# A minibinder for the ribonuclease P protein component

The target was the ribonuclease P protein component from the Bacteroidota/Chlorobiota group.

Target sequence: MAALQEQALSGGGPRGTNRLPRAFRLRRQRLIRPLFDRSRTDVGTIAKGCVRLLYRIVPRCEVGVNVPVQVGFSAGRQARRAVVRNRIRRLLRETYRLHQHPLVALFRNRSDTLTLMILYRADPAAARECIRRDLPRALQRLTEQLKNTLLEG

Starting binder sequence: EELLAIIIYLMKEFFVSRGFDFSYHRHKGRNRITIEDSKGKVVLEISFKNLTEEQLERLLELIKKFKEDDGVSFEEVKESFEKIFKEQ

Computed backbone of the complex, before any changes:
């Protein structure tokens, strides 16, 4: 138990297929639906190349688990076949797992959780190249933006 | 609040369609919009707390105008948005 939890909290190293623990996955519609509500201004947005990040900071008691980040993945509407959507989600998840650590560290010792949806918004045929290029840059931008905000308060 | 959210969405769609990266964040009532070029350089950054109804309406009209005009330079777009956010 503890070894698996510590490995997950350390994030993805260069060793490939580290799993993203179930507690770190954004699955509850109650937490997902607000991220897509265009009438809200408490949802931050980053659109960088082929990816978009939608995020909210939510008290951990409202999330229901004690984790720094919960992340979900969406293939977007352009991928009409399930096998294509699943491949895109896997590409997003694997790339996120390799680059998650700075973001997770920001929230590790806080009383809130970053709820985050990662979306692919381009031609499904270009997904591998575009995700590998753009998602790390989007996560870096998100980390920089949140560092400035959290240092303020 | 809902009108502001719509304007932010429309600004995102406009700049993204022109090849820019877009970021929006709100913290303690302060809003920040950041536009980056394809090289990652910040080319427009706007920070504000509140906008008047007049500013919101002008932003909607400005976005509509620029979406219909493919010939407008980025510098003119930048200056036009900056003017509205800086007005009282």
């Amino acid at each position: 138990m503890a070894a698996l939890q510590e490995q997950a909290l350390s994030g993805g190293g260069p060793r490939g297929t580290n799993r993203l623990p179930r507690a770190f996955r954004l699955r509850r519609q109650r937490l997902i639906r607000p991220l897509f509500d265009r009438s809200r201004t408490d949802v931050g947005t980053i659109a960088k190349g082929c990816v978009r990040l939608l995020y909210r900071i939510v008290p951990r008691c409202e999330v229901g688990v004690n984790v720094p980040v919960q992340v979900g993945f969406s293939a977007g509407r352009q991928a009409r076949r399930a096998v294509v959507r699943n491949r895109i989600r896997r590409l997003l998840r694997e790339t996120y797992r390799l680059h998650q650590h700075p973001l997770v560290a920001l929230f590790r010792n806080r009383s809130d959780t970053l709820t985050l949806m990662i979306l692919y918004r381009a031609d499904p045929a270009a997904a591998r190249e575009c995700i590998r290029r753009d998602l790390p840059r989007a996560l870096q931008r998100l980390t920089e933006q949140l560092k400035n905000t959290l240092l303020e308060g | 609040e809902e009108l502001l959210a719509i304007i932010i969405y429309l600004m995102k769609e406009f700049f993204v369609s022109r090849g820019f990266d877009f970021s929006y964040h709100r913290h303690k009532g302060r809003n920040r919009i950041t536009i980056e070029d394809s090289k990652g350089k910040v080319v427009l950054e706007i920070s504000f707390k509140n906008l008047t109804e007049e500013q919101l309406e002008r932003l909607l009209e400005l976005i509509k105008k620029f979406k219909e005009d493919d010939g407008v330079s980025f510098e003119e777009v930048k200056e036009s948005f900056e003017k509205i956010f800086k007005e009282q």

All structures and outcomes below came from computation, so they are plausible predictions that no experiment has checked.

1. E13H lowered the predicted affinity relative to the starting design. In the binder's first helix, E13 had formed a salt bridge with target R52, whereas histidine found no lasting partner. A mostly uncharged ring is probably a poorer match for arginine than a carboxylate is. The edit was dropped.

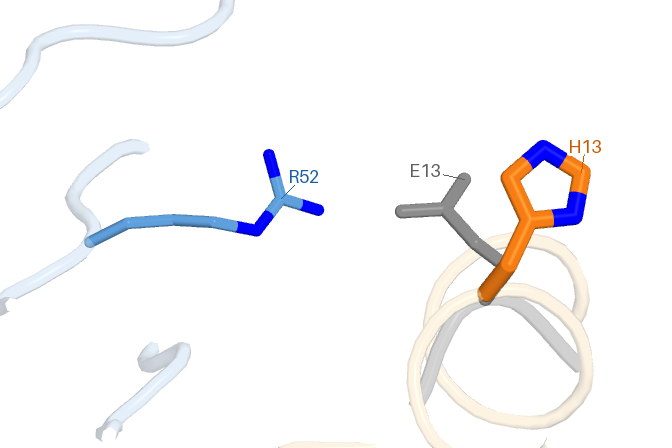
E13H beside target R52, with the old side chain in gray, the new one in orange and the target in blue. Here and below, any dashes link polar atoms that lie close in one sampled model; a bond that most other predictions lack is treated as absent in the text.

2. H25N was predicted to be neutral and was not kept. On the binder's first strand, asparagine preserved histidine's hydrogen bonds to target Y55 and T149 but packed only against target Q145, suggesting that the ring was dispensable. The salt bridge from binder E13 also disappeared, so losing it did not always carry a penalty.

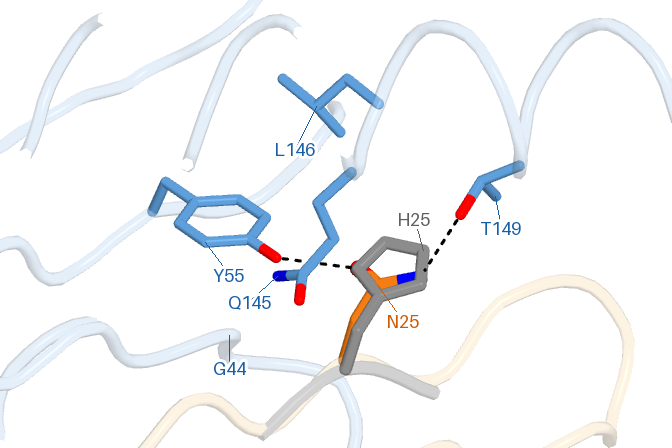
H25N with target Y55, Q145 and T149.

3. D21Y came out far behind in the prediction and was discarded. Binder D21, on the first strand, had lain against target K48, forming a salt bridge with it and a hydrogen bond to the backbone of target G49. With tyrosine, the binder could not be placed reliably. The site probably suited a small, negative side chain better than a bulky neutral one.

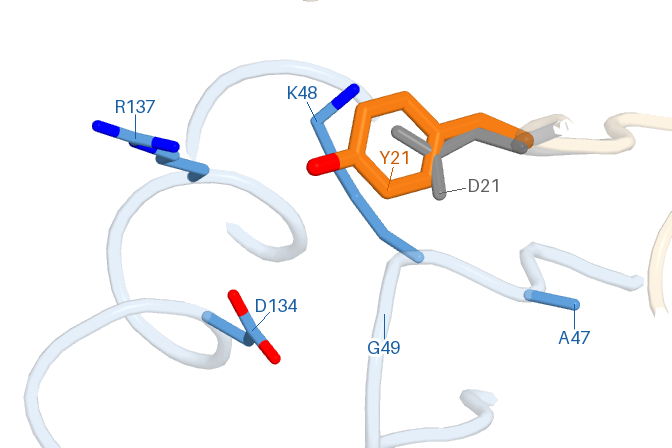
D21Y laid onto the earlier design's pose, near target K48 and G49.

4. E1K, D21Y, Y24R and R26M together underperformed badly in silico, leaving the starting design in place. Binder E1 and R26 had hydrogen-bonded to target T41, and binder Y24 had paired with the backbone of target T45. No dependable binding arrangement emerged. Because D21Y alone had done as much, little could be learned about the other edits.

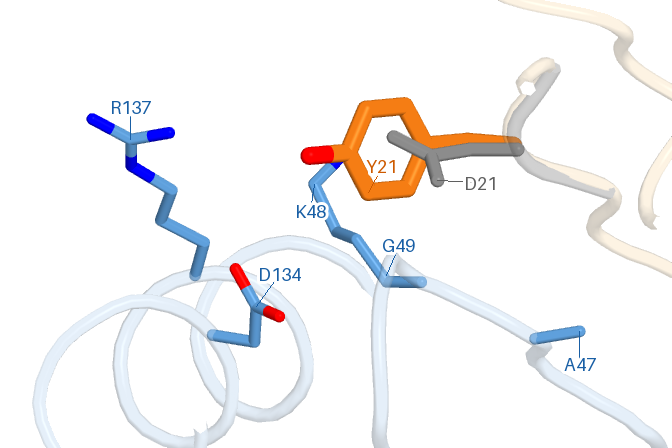
D21Y from this variant, overlaid on the earlier pose beside target K48 and G49.

5. The combination of D21W, F22T, H25V and K28H was predicted to be strongly deleterious and was rejected. It removed the binder's charge partner for target K48 and its hydrogen-bonding group for target Y55 and T149. The binder's position became uncertain. A large aromatic at position 21 was again a suspect, though it was not tested separately.

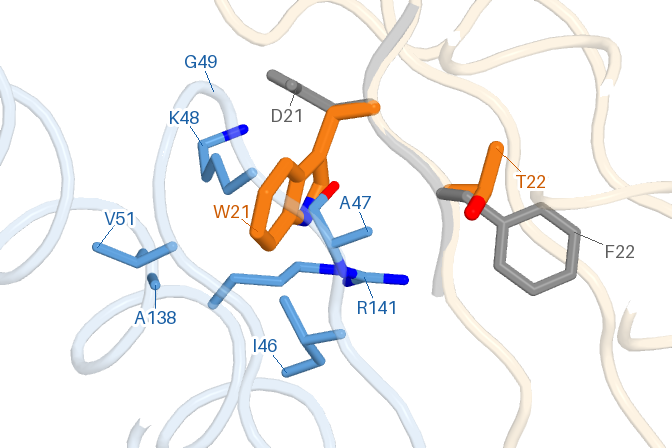
D21W and F22T superimposed on the earlier pose, near target A47, K48 and G49.

6. With Y9D, predicted affinity was lower, and tyrosine stayed. Y9, in the binder's first helix, had both hydrogen-bonded to and rested against target R38. Aspartate replaced these contacts with a salt bridge. An exposed charge pair may have been worth less than a ring covering the arginine.

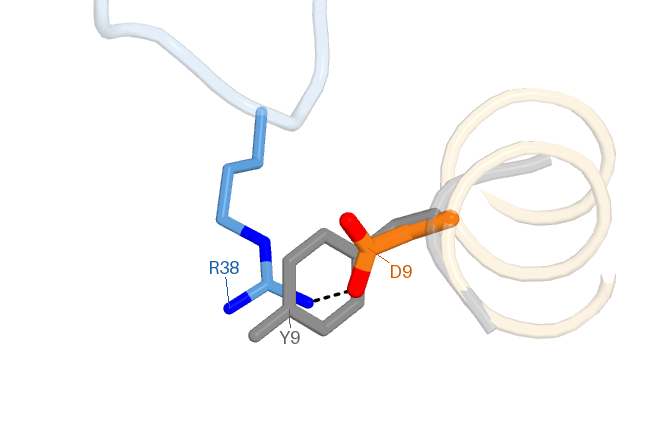
Y9D next to target R38.

7. E1T fell behind in the prediction and was set aside. Glutamate at the binder's N-terminus had hydrogen-bonded to target T41, while the shorter threonine only grazed target S39 and T41. Lost reach or lost negative charge could have been responsible.

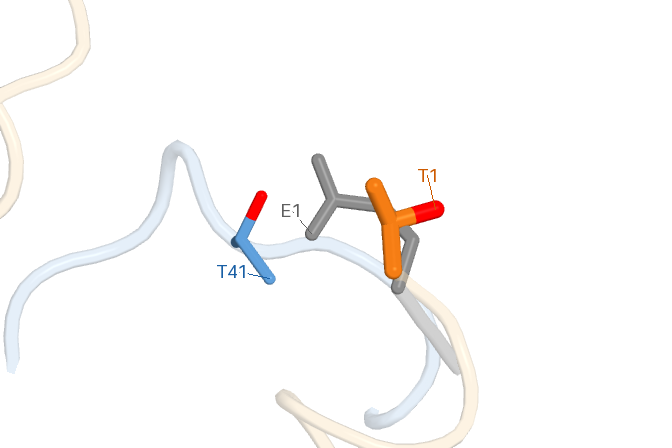
E1T next to target T41.

8. E2I, S23A and Y24F gave a much lower predicted affinity and were not retained. Binder E2 had leaned on target S39, and binder S23 had hydrogen-bonded to target R141. Each edit removed a polar group, and the modelled complex was too uncertain to show which loss mattered.

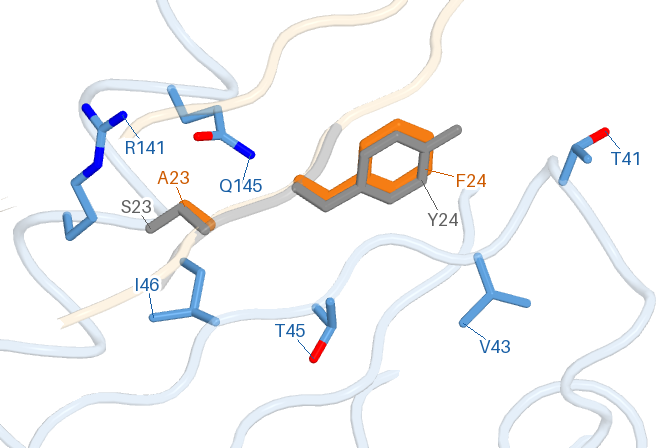
Y24F and S23A with target T41, T45, I46 and R141.

9. K12R, E13W, D21E and F22A jointly came out well behind in the prediction and were abandoned. Binder position 12 remained positive beside target R52, while the neighboring acid that had paired with that arginine was gone. Position 21 stayed acidic but grew longer, and position 22 lost its ring. Without a trustworthy pose, these effects could not be separated.

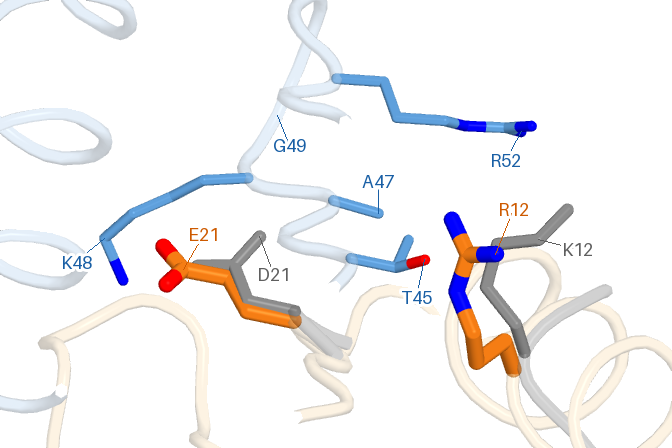
D21E and K12R placed on the earlier pose, near target K48, G49 and R52.

10. K28E underperformed in silico, so lysine remained. From the loop after the binder's first strand, K28 had touched target G153, but glutamate made no persistent contact. Repulsion from nearby target E152 was one possible cause.

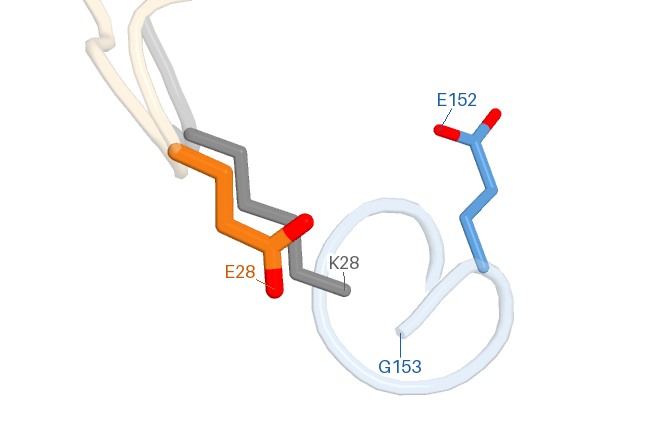
K28E near target E152 and G153.

11. For F22R, Y24R and R32K, predicted affinity was far lower, and none was kept. The backbones of binder F22 and Y24 had paired with target A47 and T45, strand against strand, while binder R32 had no regular partner. No clear docking was found. Replacing aromatics with arginines probably suited this already basic surface poorly.

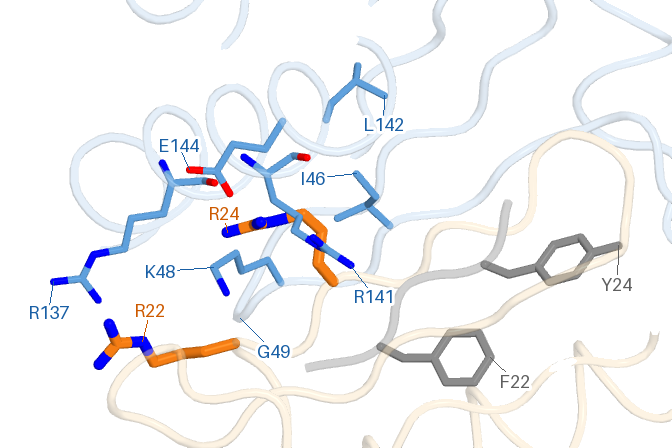
Y24R and F22R overlaid on the earlier pose, near target I46, K48 and R141.

12. A5V, K12R and R26K were predicted to be highly deleterious as a set and were discarded. Binder A5 had sat against target S39, and the other edits swapped one positive residue for another near target R52 and T41. Valine may have crowded the target's loop, but the pose was too doubtful to confirm this.

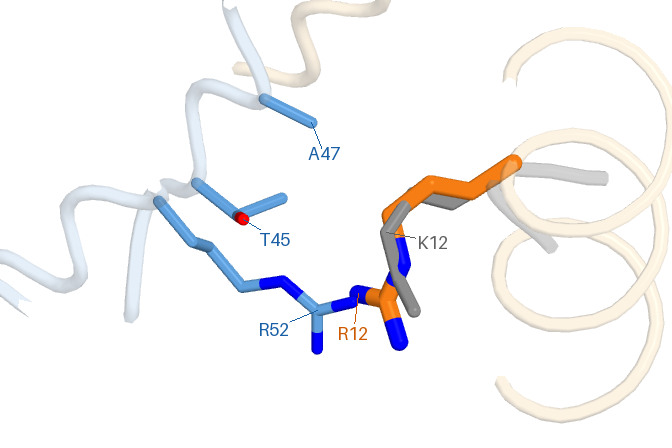
K12R with target T45, A47 and R52.

13. Y24H underperformed by a wide margin in silico and was rejected. Histidine kept the backbone hydrogen bond to target T45, but packing was lost between binder L4 and target T41, and between binder K12 and target R52. Tyrosine may have helped position the binder's helix, although the contacts did not fully explain so large a drop.

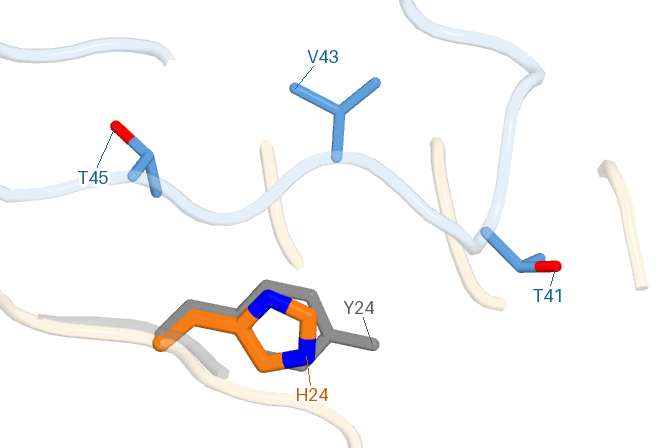
Y24H among target T41, V43 and T45.

14. H27Y came out behind in the prediction and was not adopted. Histidine in this binder loop had rested on target T149, and tyrosine additionally reached target G44 and Y55. Meanwhile, binder K12 and E13 lost touch with target R52. The larger ring may have shifted the binder, and the extra local contact brought no net benefit.

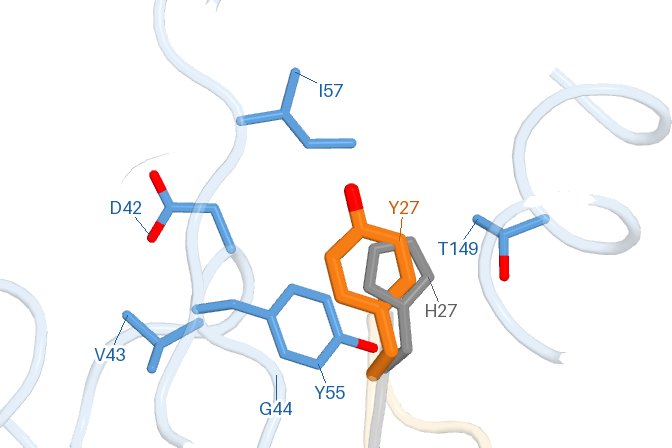
H27Y with target G44, Y55 and T149, the old binder laid onto the new pose.

15. A5G raised the predicted affinity greatly and became the best design so far. Alanine in the binder's first helix had pressed on target S39, whereas glycine only brushed the target's loop from R38 to T41. Binder I6 gained a backbone hydrogen bond with target R38. Removing the methyl group probably let the backbones approach more closely, which outweighed both glycine's usual cost in a helix and the contacts lost with target R52.

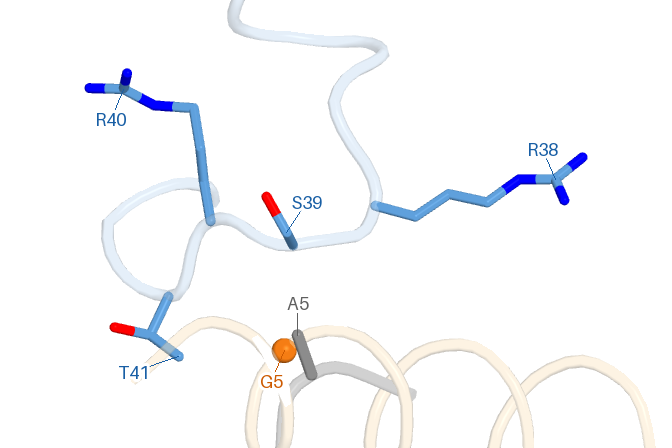
A5G against target R38, S39, R40 and T41.

16. Added to the A5G design, E2Y, S23T and H27Y gave a much lower predicted affinity and were dropped. Binder Y2 still met target S39, and binder T23 packed against target I46. Binder Y27 gave up a hydrogen bond to the backbone of target T149 but reached target I57, L150 and R110, while binder Y24 lost its packing on target T41. The contacts offered no clear explanation, though H27Y had also hurt on its own.

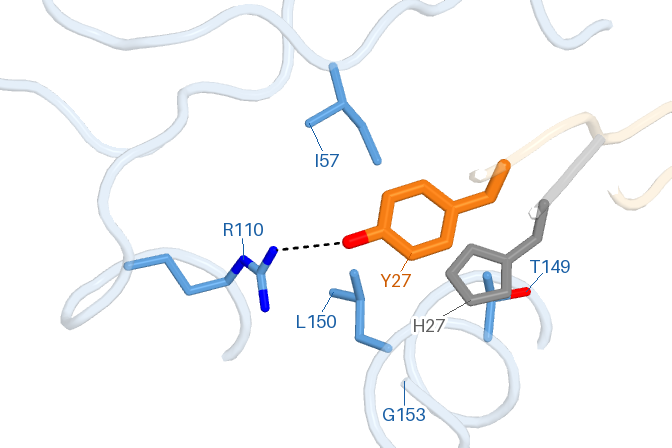
H27Y with target I57, R110, T149 and L150.

17. K12L, H25N, H27V and G40D together outperformed the A5G design in silico and were all carried forward. Leucine at binder position 12 extended lysine's packing on target T45 to A47. It also removed a positive charge near target R52, which regained its salt bridge with binder E13. Binder N25 hydrogen-bonded to target T149 in place of Y55, and binder V27 stayed against T149. Where glycine had made no stable contact, binder D40 formed salt bridges with target K48 and R137. Better charge matching was a plausible reason for the gain, but no single edit could be credited.

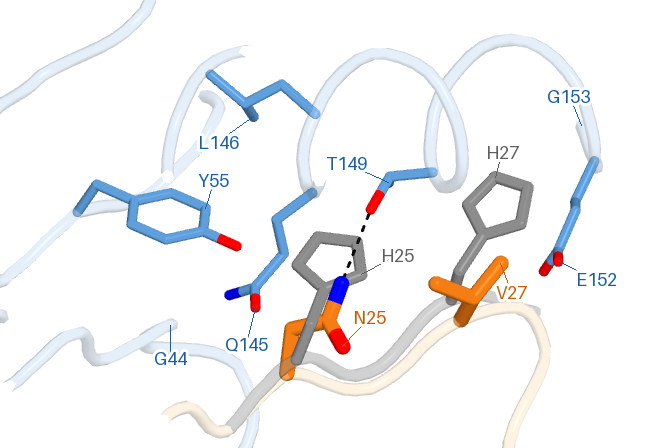
H25N and H27V near target Y55, Q145 and T149.

18. E1D, E2P and R26P were predicted to be beneficial in combination and were added to the best design so far. Binder D1 and P26 both gave up hydrogen bonds to target T41, so those bonds appeared dispensable here. Binder P2 stayed against target S39, and P26 settled onto target D42, V43 and G44. Proline can suit a helix's first turn and stiffen a loop, which may have helped, though the edits were not tested individually.

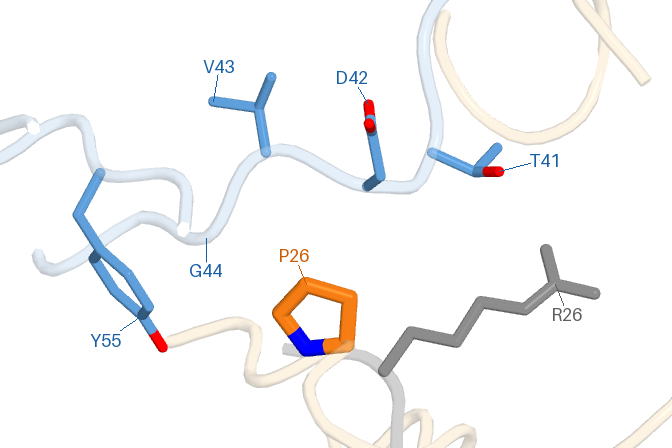
R26P with target T41, D42, V43 and G44.

Variant 18 was the best design overall and came out far ahead of the start in the prediction, with a confidently modelled interface. It carried E1D, E2P, A5G, K12L, H25N, R26P, H27V and G40D.

Final binder sequence: DPLLGIIIYLMLEFFVSRGFDFSYNPVKGRNRITIEDSKDKVVLEISFKNLTEEQLERLLELIKKFKEDDGVSFEEVKESFEKIFKEQ

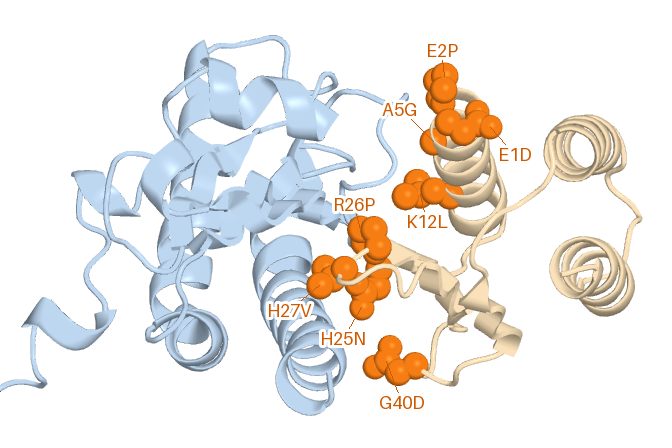
The whole final complex, with the target pale blue, the binder pale orange and the side chains that differ from the start as orange spheres.

The predictions favored a binder strand paired with target T45 and A47 through the backbones of binder Y24 and F22, with tyrosine retained at position 24. Against the target's R38 to T41 loop, they favored glycine at binder position 5, the only edit that helped alone, and tyrosine at position 9. Acids at binder positions 13, 21, 36 and 40 matched target R52, K48, R141 and R137, with the best evidence for aspartate at 21.

Binder position 25 accepted histidine or asparagine as a hydrogen-bonding partner for target T149, and position 28 preferred lysine to glutamate. Leucine at 12, proline at 26 and valine at 27 supplied nonpolar packing, though they were tested only alongside other edits. The predictions argued against large aromatics at binder positions 21 and 27 and aspartate at 9, and, less certainly, against arginines along the pairing strand.